Engineer: An arginine on one of the target's strands sits at the heart of this site. The target is a putative SPP1-family phage head-tail adaptor from Rhodobacterales, and the design is a 76-residue minibinder.

Target sequence: MKSGRLRRVIQIQRATNTVNDAGTPVETWADHAHLRAEVIRQEASEFVNAQGAGDVESVVFRTRYFGDVTNADRVRFRGEDFNIKTVAEIEDGRGLEIRCEKLGAG

Starting binder: SWPTPFLDEFDRLVDDFGLTQRDFSRFATPVIDGDRAGLRRFTRELLRDNGFKGPEFIRRLRSLAARADAAIAAHQ

Folding the sequences together gives this model.
């Protein structure tokens, strides 16, 4: 995969378990890697339930191959956090497609 | 704008000299974090492991690393 299409930088974050000042176990998100990426698609979809409508923003990142990313990781991009839903190899193993949904806010 | 030009320049080294995504990540992390010691350490290791790629690679990497280091210092 050529880097010319990979115009953005994303941060892969990985959860670690630490203990806070009060002695309580907490999950913290630490830097894992910075990857060059192309944003293939960024869209909002509306989810309607009995109480009203909600939006889920999803995004797909394409990167060069990097063997240490899982769907337990998350992506930080442009100041926002995204949960990784799938990681799939593309271009005969030369790249990754990382499908994400925006974390928490909507 | 900071730090995009340095990351773009490193990506050209990746393309031109067959470096890896891991090499990009190892460059990007200290630059984004402002970690001058980390950048210097990475540069030394990359030159050790890839110096065989020739004098143009060495010159371009050294130039990039020096300019990135100076830019980190200016932003602190």
């Amino acid at each position: 995969m050529k880097s010319g299409r990979l115009r953005r930088v994303i941060q892969i974050q990985r959860a670690t378990n630490t203990v806070n000042d009060a002695g309580t176990p907490v999950e913290t998100w630490a830097d894992h890697a910075h990857l060059r990426a192309e944003v293939i698609r960024q869209e909002a979809s509306e989810f309607v339930n009995a109480q009203g409508a909600g939006d889920v923003e999803s995004v797909v990142f394409r990167t060069r191959y990097f063997g240490d990313v899982t769907n337990a990781d998350r992506v930080r991009f442009r100041g926002e956090d995204f949960n990784i839903k799938t990681v799939a190899e593309i271009e005969d193993g030369r790249g990754l497609e990382i499908r994400c949904e925006k974390l928490g806010a909507g | 704008s900071w730090p995009t030009p340095f990351l773009d320049e490193f990506d050209r080294l990746v393309d031109d000299f067959g470096l890896t995504q891991r090499d990009f990540s190892r460059f990007a992390t200290p630059v984004i974090d402002g970690d001058r010691a980390g950048l210097r350490r990475f540069t030394r290791e990359l030159l050790r492991d890839n110096g065989f790629k020739g004098p143009e690679f060495i010159r371009r990497l050294r130039s990039l690393a020096a300019r990135a280091d100076a830019a980190i210092a200016a932003h602190q």

How do the two meet?

Analyst: Every structure and every effect on binding here is a computed prediction, not a measurement. That arginine is target R36. From binder helix 1, D8 and D11 form salt bridges with it, while D15 hydrogen-bonds to target S3. On helix 2, Q21 lies against target L35, R64 and F66, and F24 covers target V9, H34, L35 and R36. Binder S25, A28, T29 and I32 gather around target H34.

Engineer: The best design so far is always our baseline. The first trial combines L7R, Q21N and F24V. How does it bind compared with the start?

Analyst: It is predicted to bind more weakly. No reliable pose emerges, so the new contacts are unknown. The swaps shorten two interface side chains and put a positive charge near target R36. Any of these could contribute, and the start remains the baseline.

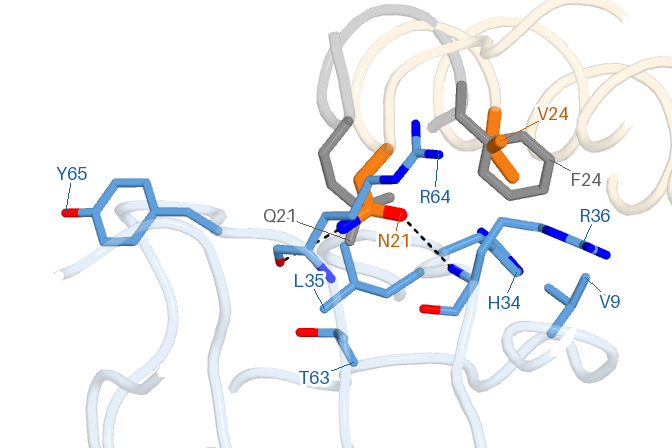
Binder swaps Q21N and F24V, with old side chains gray, new ones orange, and target residues including V9, H34, R36 and R64 blue. These views use one predicted model apiece and draw its polar contacts as dashes; only those that persist from model to model count as bonds in the text.

Engineer: What's the binding verdict on Q21R?

Analyst: Indifferent: no real change is predicted, so it isn't kept. The glutamine hydrogen-bonds to target R64, whereas the arginine only rests against it, bringing like charges together. Binder D11 also loses its salt bridge to target R64, and binder D15 a hydrogen bond to target S3. The contacts don't explain why this costs so little.

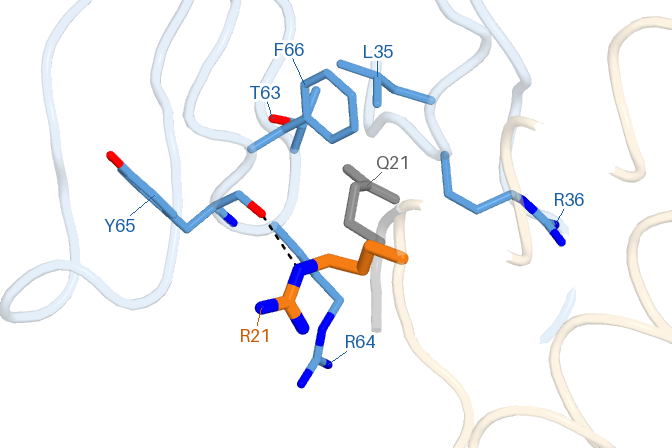
Binder swap Q21R with target L35, R36, R64 and F66.

Engineer: Is complex formation favoured or disfavoured by Q21W?

Analyst: Disfavoured, in the prediction. A bulky ring system replaces the amide that hydrogen-bonds to target R64. It may fit poorly there, but the variant can't be placed well enough to tell.

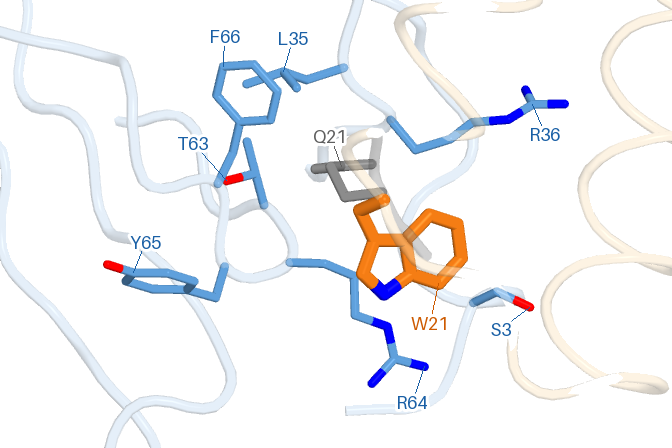
Binder swap Q21W with target L35, R64, Y65 and F66.

Engineer: Is the variant with V14Q, D33N and H75N an improvement over the baseline?

Analyst: Yes, a large predicted improvement, and it becomes the baseline. On helix 2, D33 has no stable partner, while N33 hydrogen-bonds to target D31. Trading an acid for an amide plausibly removes repulsion there too. Binder position 14 only grazes target R64 either way, and position 75, on helix 4, has no lasting contact.

Elsewhere, binder Q21 gains a hydrogen bond to the backbone of target R36, while binder D11 loses its bridge to target R64 and binder A28 eases off target H34. The swaps arrive together, so none can take the credit alone.

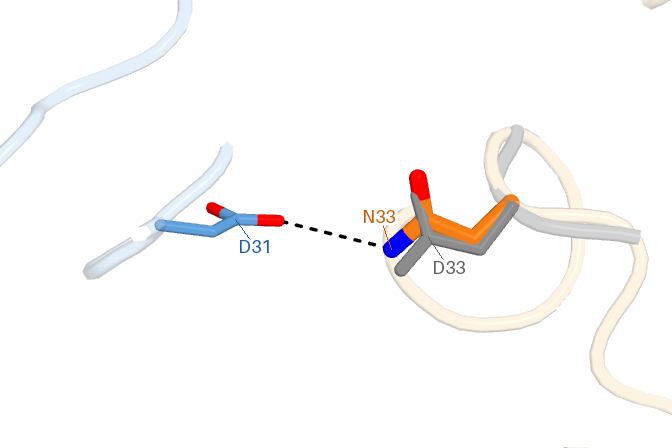
Binder swap D33N with target D31.

Engineer: Categorise Q21Y: affinity-enhancing, affinity-reducing or affinity-neutral.

Analyst: Strongly affinity-reducing, as modelled. Binder Q21 now hydrogen-bonds to the target backbone at R36 and R64 while nestling against L35 and F66. A rigid tyrosine ring probably can't reproduce that arrangement, though there is no dependable pose to check.

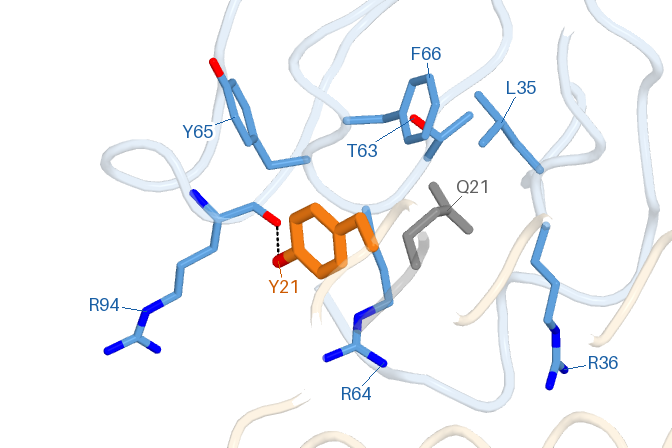
Binder swap Q21Y with target L35, R36, R64 and F66.

Engineer: How does the variant with D15S, F24I and A28S bind compared with the baseline?

Analyst: It is expected to bind far more weakly, and its placement is uncertain. Serine can't keep binder D15's salt bridge to target R64, and isoleucine lacks the broad ring that F24 spreads over the target's strands. Binder A28 only brushes target H34 beforehand. The individual costs can't be separated.

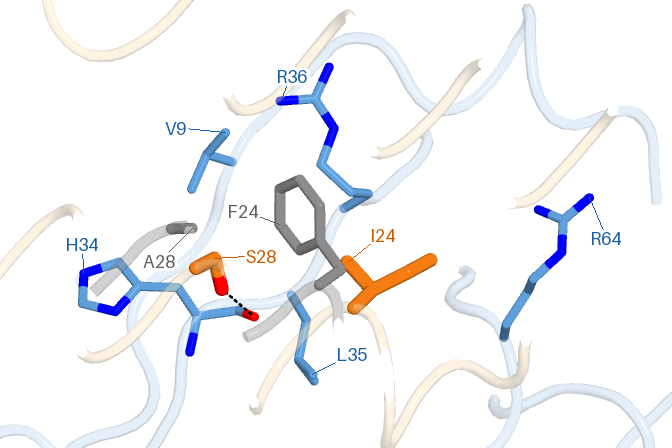
Binder swaps F24I and A28S with target V9, H34, L35 and R36.

Engineer: What's the verdict on P3M with L7F?

Analyst: Favourable: stronger predicted binding, and both helix 1 swaps carry forward. Binder L7 offers only a backbone hydrogen bond to target R36. F7 keeps it and adds packing against target V9 and R36, which suggests the larger ring reaches surface that leucine misses. Binder position 3 has no persistent contact before or after.

Binder D8 also gains a salt bridge to target R7, while binder Q21 gives up its contact with target L35 and its hydrogen bonds to the target backbone.

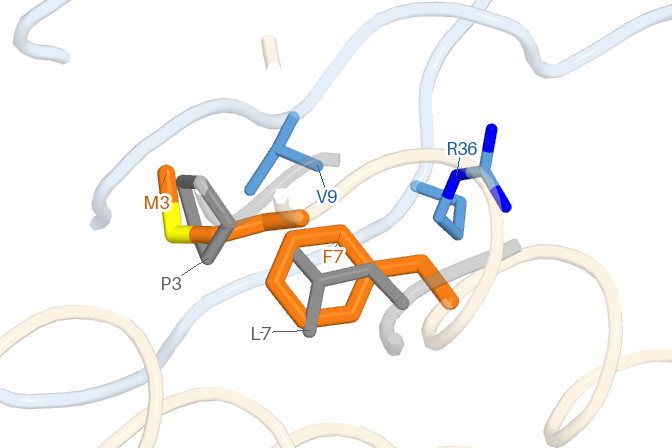
Binder swaps L7F and P3M with target V9 and R36.

Engineer: Does D8Y favour or disfavour the complex?

Analyst: It strongly disfavours the modelled complex. Binder D8 forms salt bridges with target R7 and R36, whereas tyrosine merely skims target G4 and R36. Its neighbour, binder F7, also loses its packing and hydrogen bond with R36. The aspartate seems to anchor this stretch of helix 1.

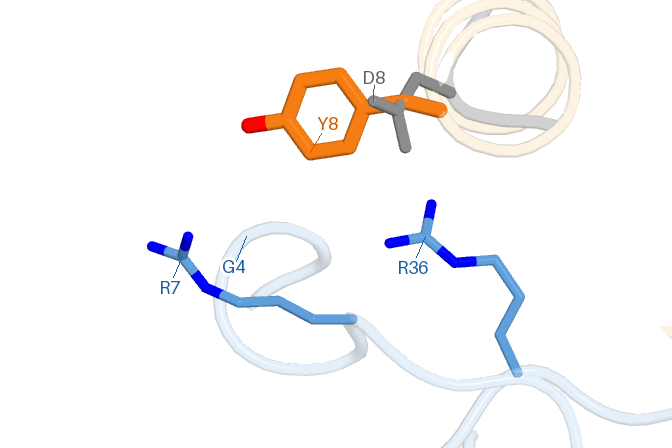
Binder swap D8Y with target G4, R7 and R36.

Engineer: Is D8Y together with D15H and I32D an improvement?

Analyst: No, it's predicted to be a long step backward, with no trustworthy pose. The swaps remove the acids facing target R7, R36 and R64, and put a charge where isoleucine lies against target H34. D8Y is already very costly alone, so this says little about the other two.

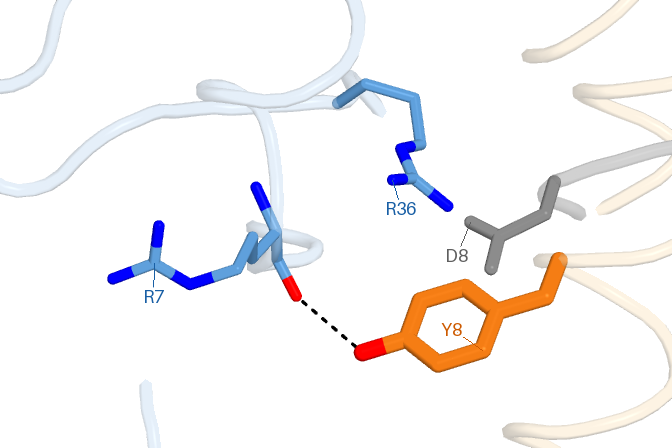
Binder swap D8Y with target R7 and R36.

Engineer: How would you categorise Q21K?

Analyst: Sharply affinity-reducing, by the prediction. In this baseline the glutamine sits against target R64, Y65 and F66, and the lysine variant has no settled position. Repulsion from R64 is a tempting explanation, but arginine is tolerated here in the starting design, so charge alone doesn't account for it.

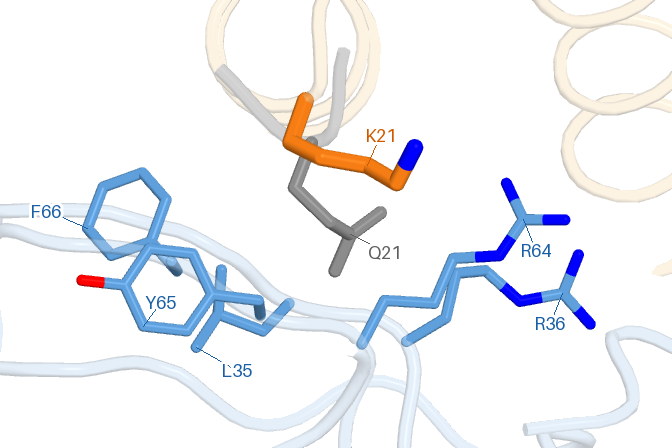
Binder swap Q21K with target R64, Y65 and F66.

Engineer: Describe how D8T binds compared with the baseline.

Analyst: Its computed binding is much weaker. The salt bridges to target R7 and R36 give way to a glancing contact with R36. A small neutral residue fares poorly just as the large tyrosine does, which points to the missing negative charge more than to bulk.

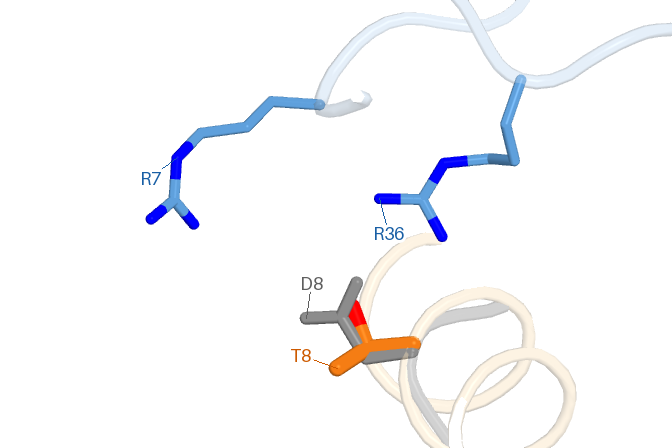
Binder swap D8T with target R7 and R36.

Engineer: What's the binding verdict on A28H?

Analyst: Unfavourable: much weaker predicted binding. This helix 2 alanine makes only faint contact with target H34, but faint contact needn't mean spare room. Histidine may crowd the target's ring, although no reliable pose confirms it.

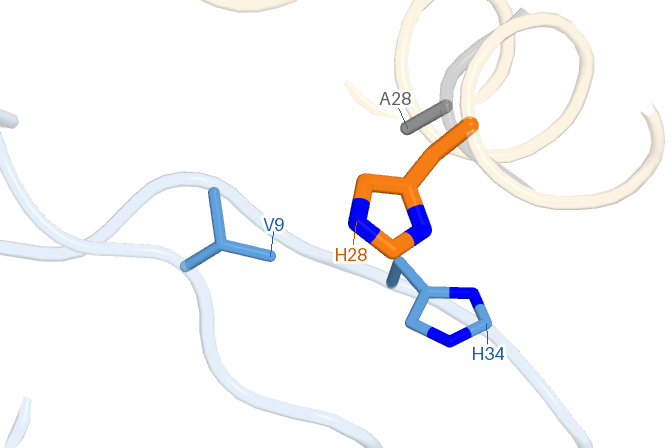
Binder swap A28H with target V9 and H34.

Engineer: Is complex formation favoured by F7L, which restores the original leucine?

Analyst: It is predicted to be disfavoured, so F7 stays. Leucine keeps the backbone hydrogen bond to target R36 but loses the packing against target V9 and R36. Binder Q21 regains contact with target L35 and its bond to target R64's backbone, without making up the difference. Since binder M3 is unchanged, this trial isolates the benefit of phenylalanine.

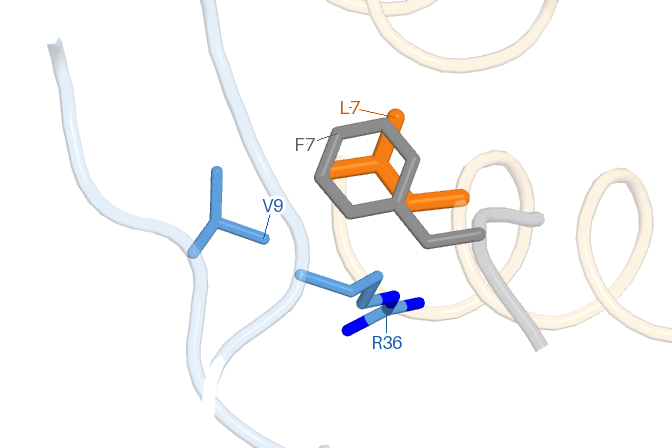
Binder swap F7L with target V9 and R36.

Engineer: Do Q21D, S25L and T29Q together improve on the baseline?

Analyst: No, the prediction is a large step backward, and the new contacts are unresolved. Beyond changing Q21, this replaces binder S25, which touches target A33 and hydrogen-bonds to target H34's backbone, and binder T29, which also bonds to H34. Larger side chains may disrupt that close polar fit along helix 2, but no single swap can be blamed.

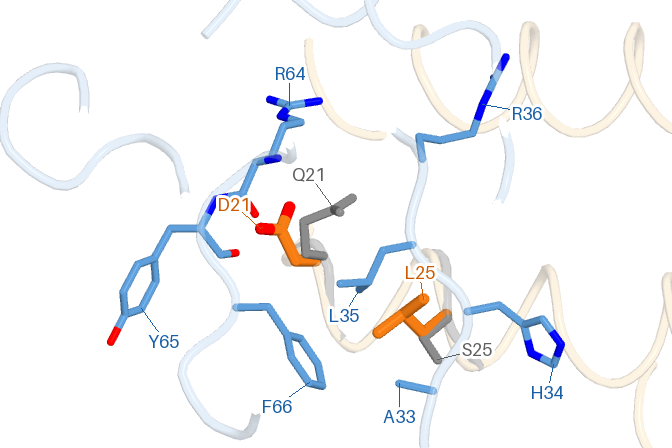
Binder swaps Q21D and S25L, laid onto the earlier design's pose, with target A33, H34, R64 and F66.

Engineer: Categorise T4W with I32Y.

Analyst: Heavily affinity-reducing, as computed. Binder T4 lightly brushes target R7, and binder I32 leans on target H34. Large aromatics might be hard to accommodate at either spot, but without a credible pose the cause stays open.

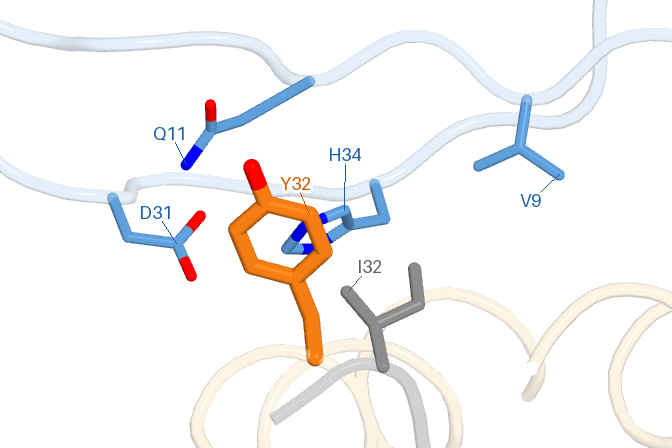
Binder swap I32Y with target V9, Q11, D31 and H34.

Engineer: How does the variant with F7Q, D8T and Q14W compare with the baseline?

Analyst: It is predicted to bind far more weakly, and it finds no clear position on the target. Helix 1 loses both the ring against target V9 and R36 and the acid paired with target R7 and R36. D8T alone could explain a large drop, so the effect of tryptophan at binder position 14, on the fringe of target R64, is unknown.

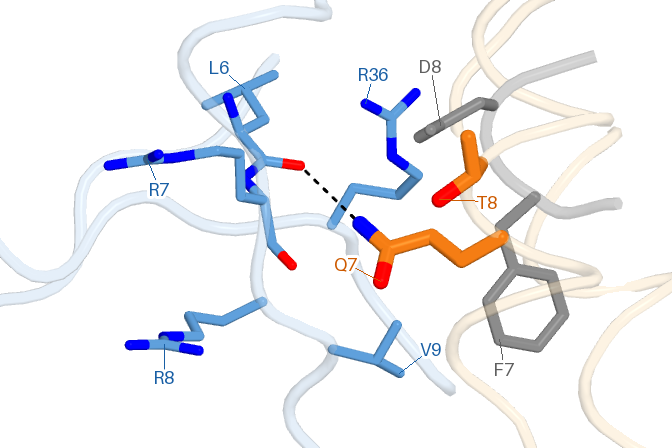
Binder swaps F7Q and D8T with target R7, V9 and R36.

Engineer: What's the verdict on D11E with Q21Y?

Analyst: Unfavourable: far weaker modelled binding. Binder E11 keeps the salt bridge to target R36 but loses the aspartate's packing there. Binder Y21 looks well placed, touching target L35, R64 and F66 and bonding to R36's backbone. Yet binder F24 comes away from target H34 and L35, and binder F7 loses its backbone hydrogen bond. The new side chains may fit at their neighbours' expense, and Q21Y alone also fares badly on an earlier baseline.

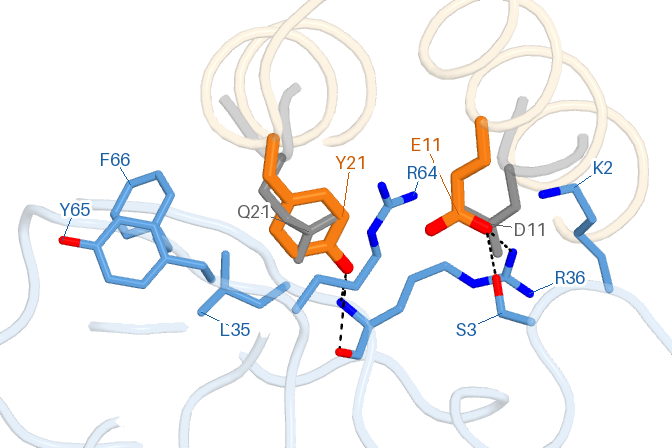
Binder swaps Q21Y and D11E with target S3, L35, R36, R64 and F66.

Engineer: Is the complex favoured or disfavoured by D8E, R22E and I32M?

Analyst: Strongly disfavoured in the prediction, with no firm pose. D8E keeps the charge facing target R7 and R36 but lengthens its reach. R22E reverses the charge of a residue lying on target F66, and I32M puts a more flexible chain by target H34. This trial can't tell us whether glutamate alone would serve at binder position 8.

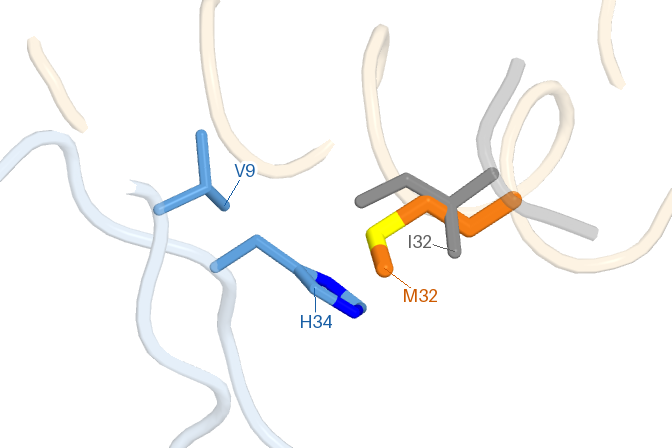
Binder swap I32M with target V9 and H34.

Engineer: Is F6H an improvement over the baseline?

Analyst: Yes, a predicted improvement, and it is kept. Neither phenylalanine nor histidine at this helix 1 position makes sustained contact with the target, so the contacts don't explain the gain.

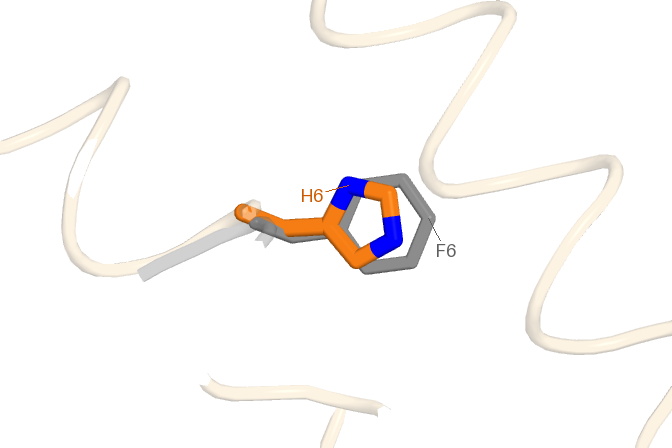
Binder swap F6H, with no target residue close enough to be drawn.

Engineer: Which design comes out best overall?

Analyst: The one carrying P3M, F6H, L7F, V14Q, D33N and H75N. It is predicted to bind far better than the start, and its interface is modelled with confidence.

Final binder: SWMTPHFDEFDRLQDDFGLTQRDFSRFATPVINGDRAGLRRFTRELLRDNGFKGPEFIRRLRSLAARADAAIAANQ

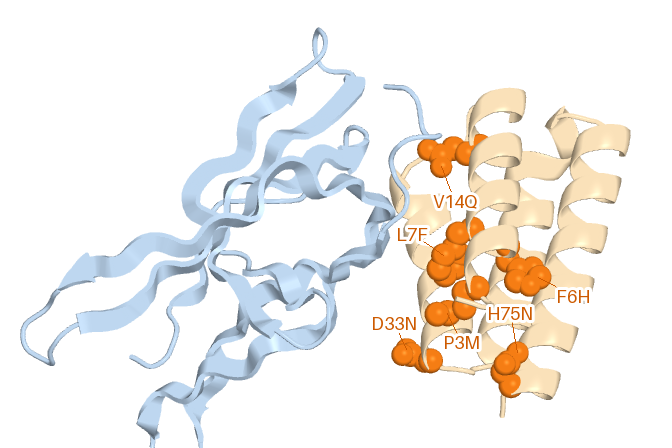
The whole final complex, with the target pale blue, the binder pale orange and the side chains that differ from the start as orange spheres.

Engineer: So what does this target want from a binder?

Analyst: On helix 1, the predictions favour acids facing the target's arginines, with an aromatic ring alongside. Binder D8 pairs with target R7 and R36, binder D11 with target R36, and binder D15 with target R64, while binder F7 covers target V9 and R36. The evidence is clearest for D8 and F7, which single swaps isolate.

On helix 2, they favour glutamine at 21 against target R64 and F66, phenylalanine at 24 across target H34, L35 and R36, and a small alanine at 28. Binder S25 and T29 supply hydrogen bonds to target H34, and binder I32 adds hydrophobic contact. Binder R22 ends up against target F66, with a salt bridge to target D68. Apart from positions 21 and 28, these preferences rest on combined swaps. So does the case for binder N33, whose bond to target D31 is not among the final contacts.

The predictions argue against removing the charge at binder position 8, returning to leucine at 7, placing histidine at 28, or putting tryptophan, tyrosine or lysine at 21.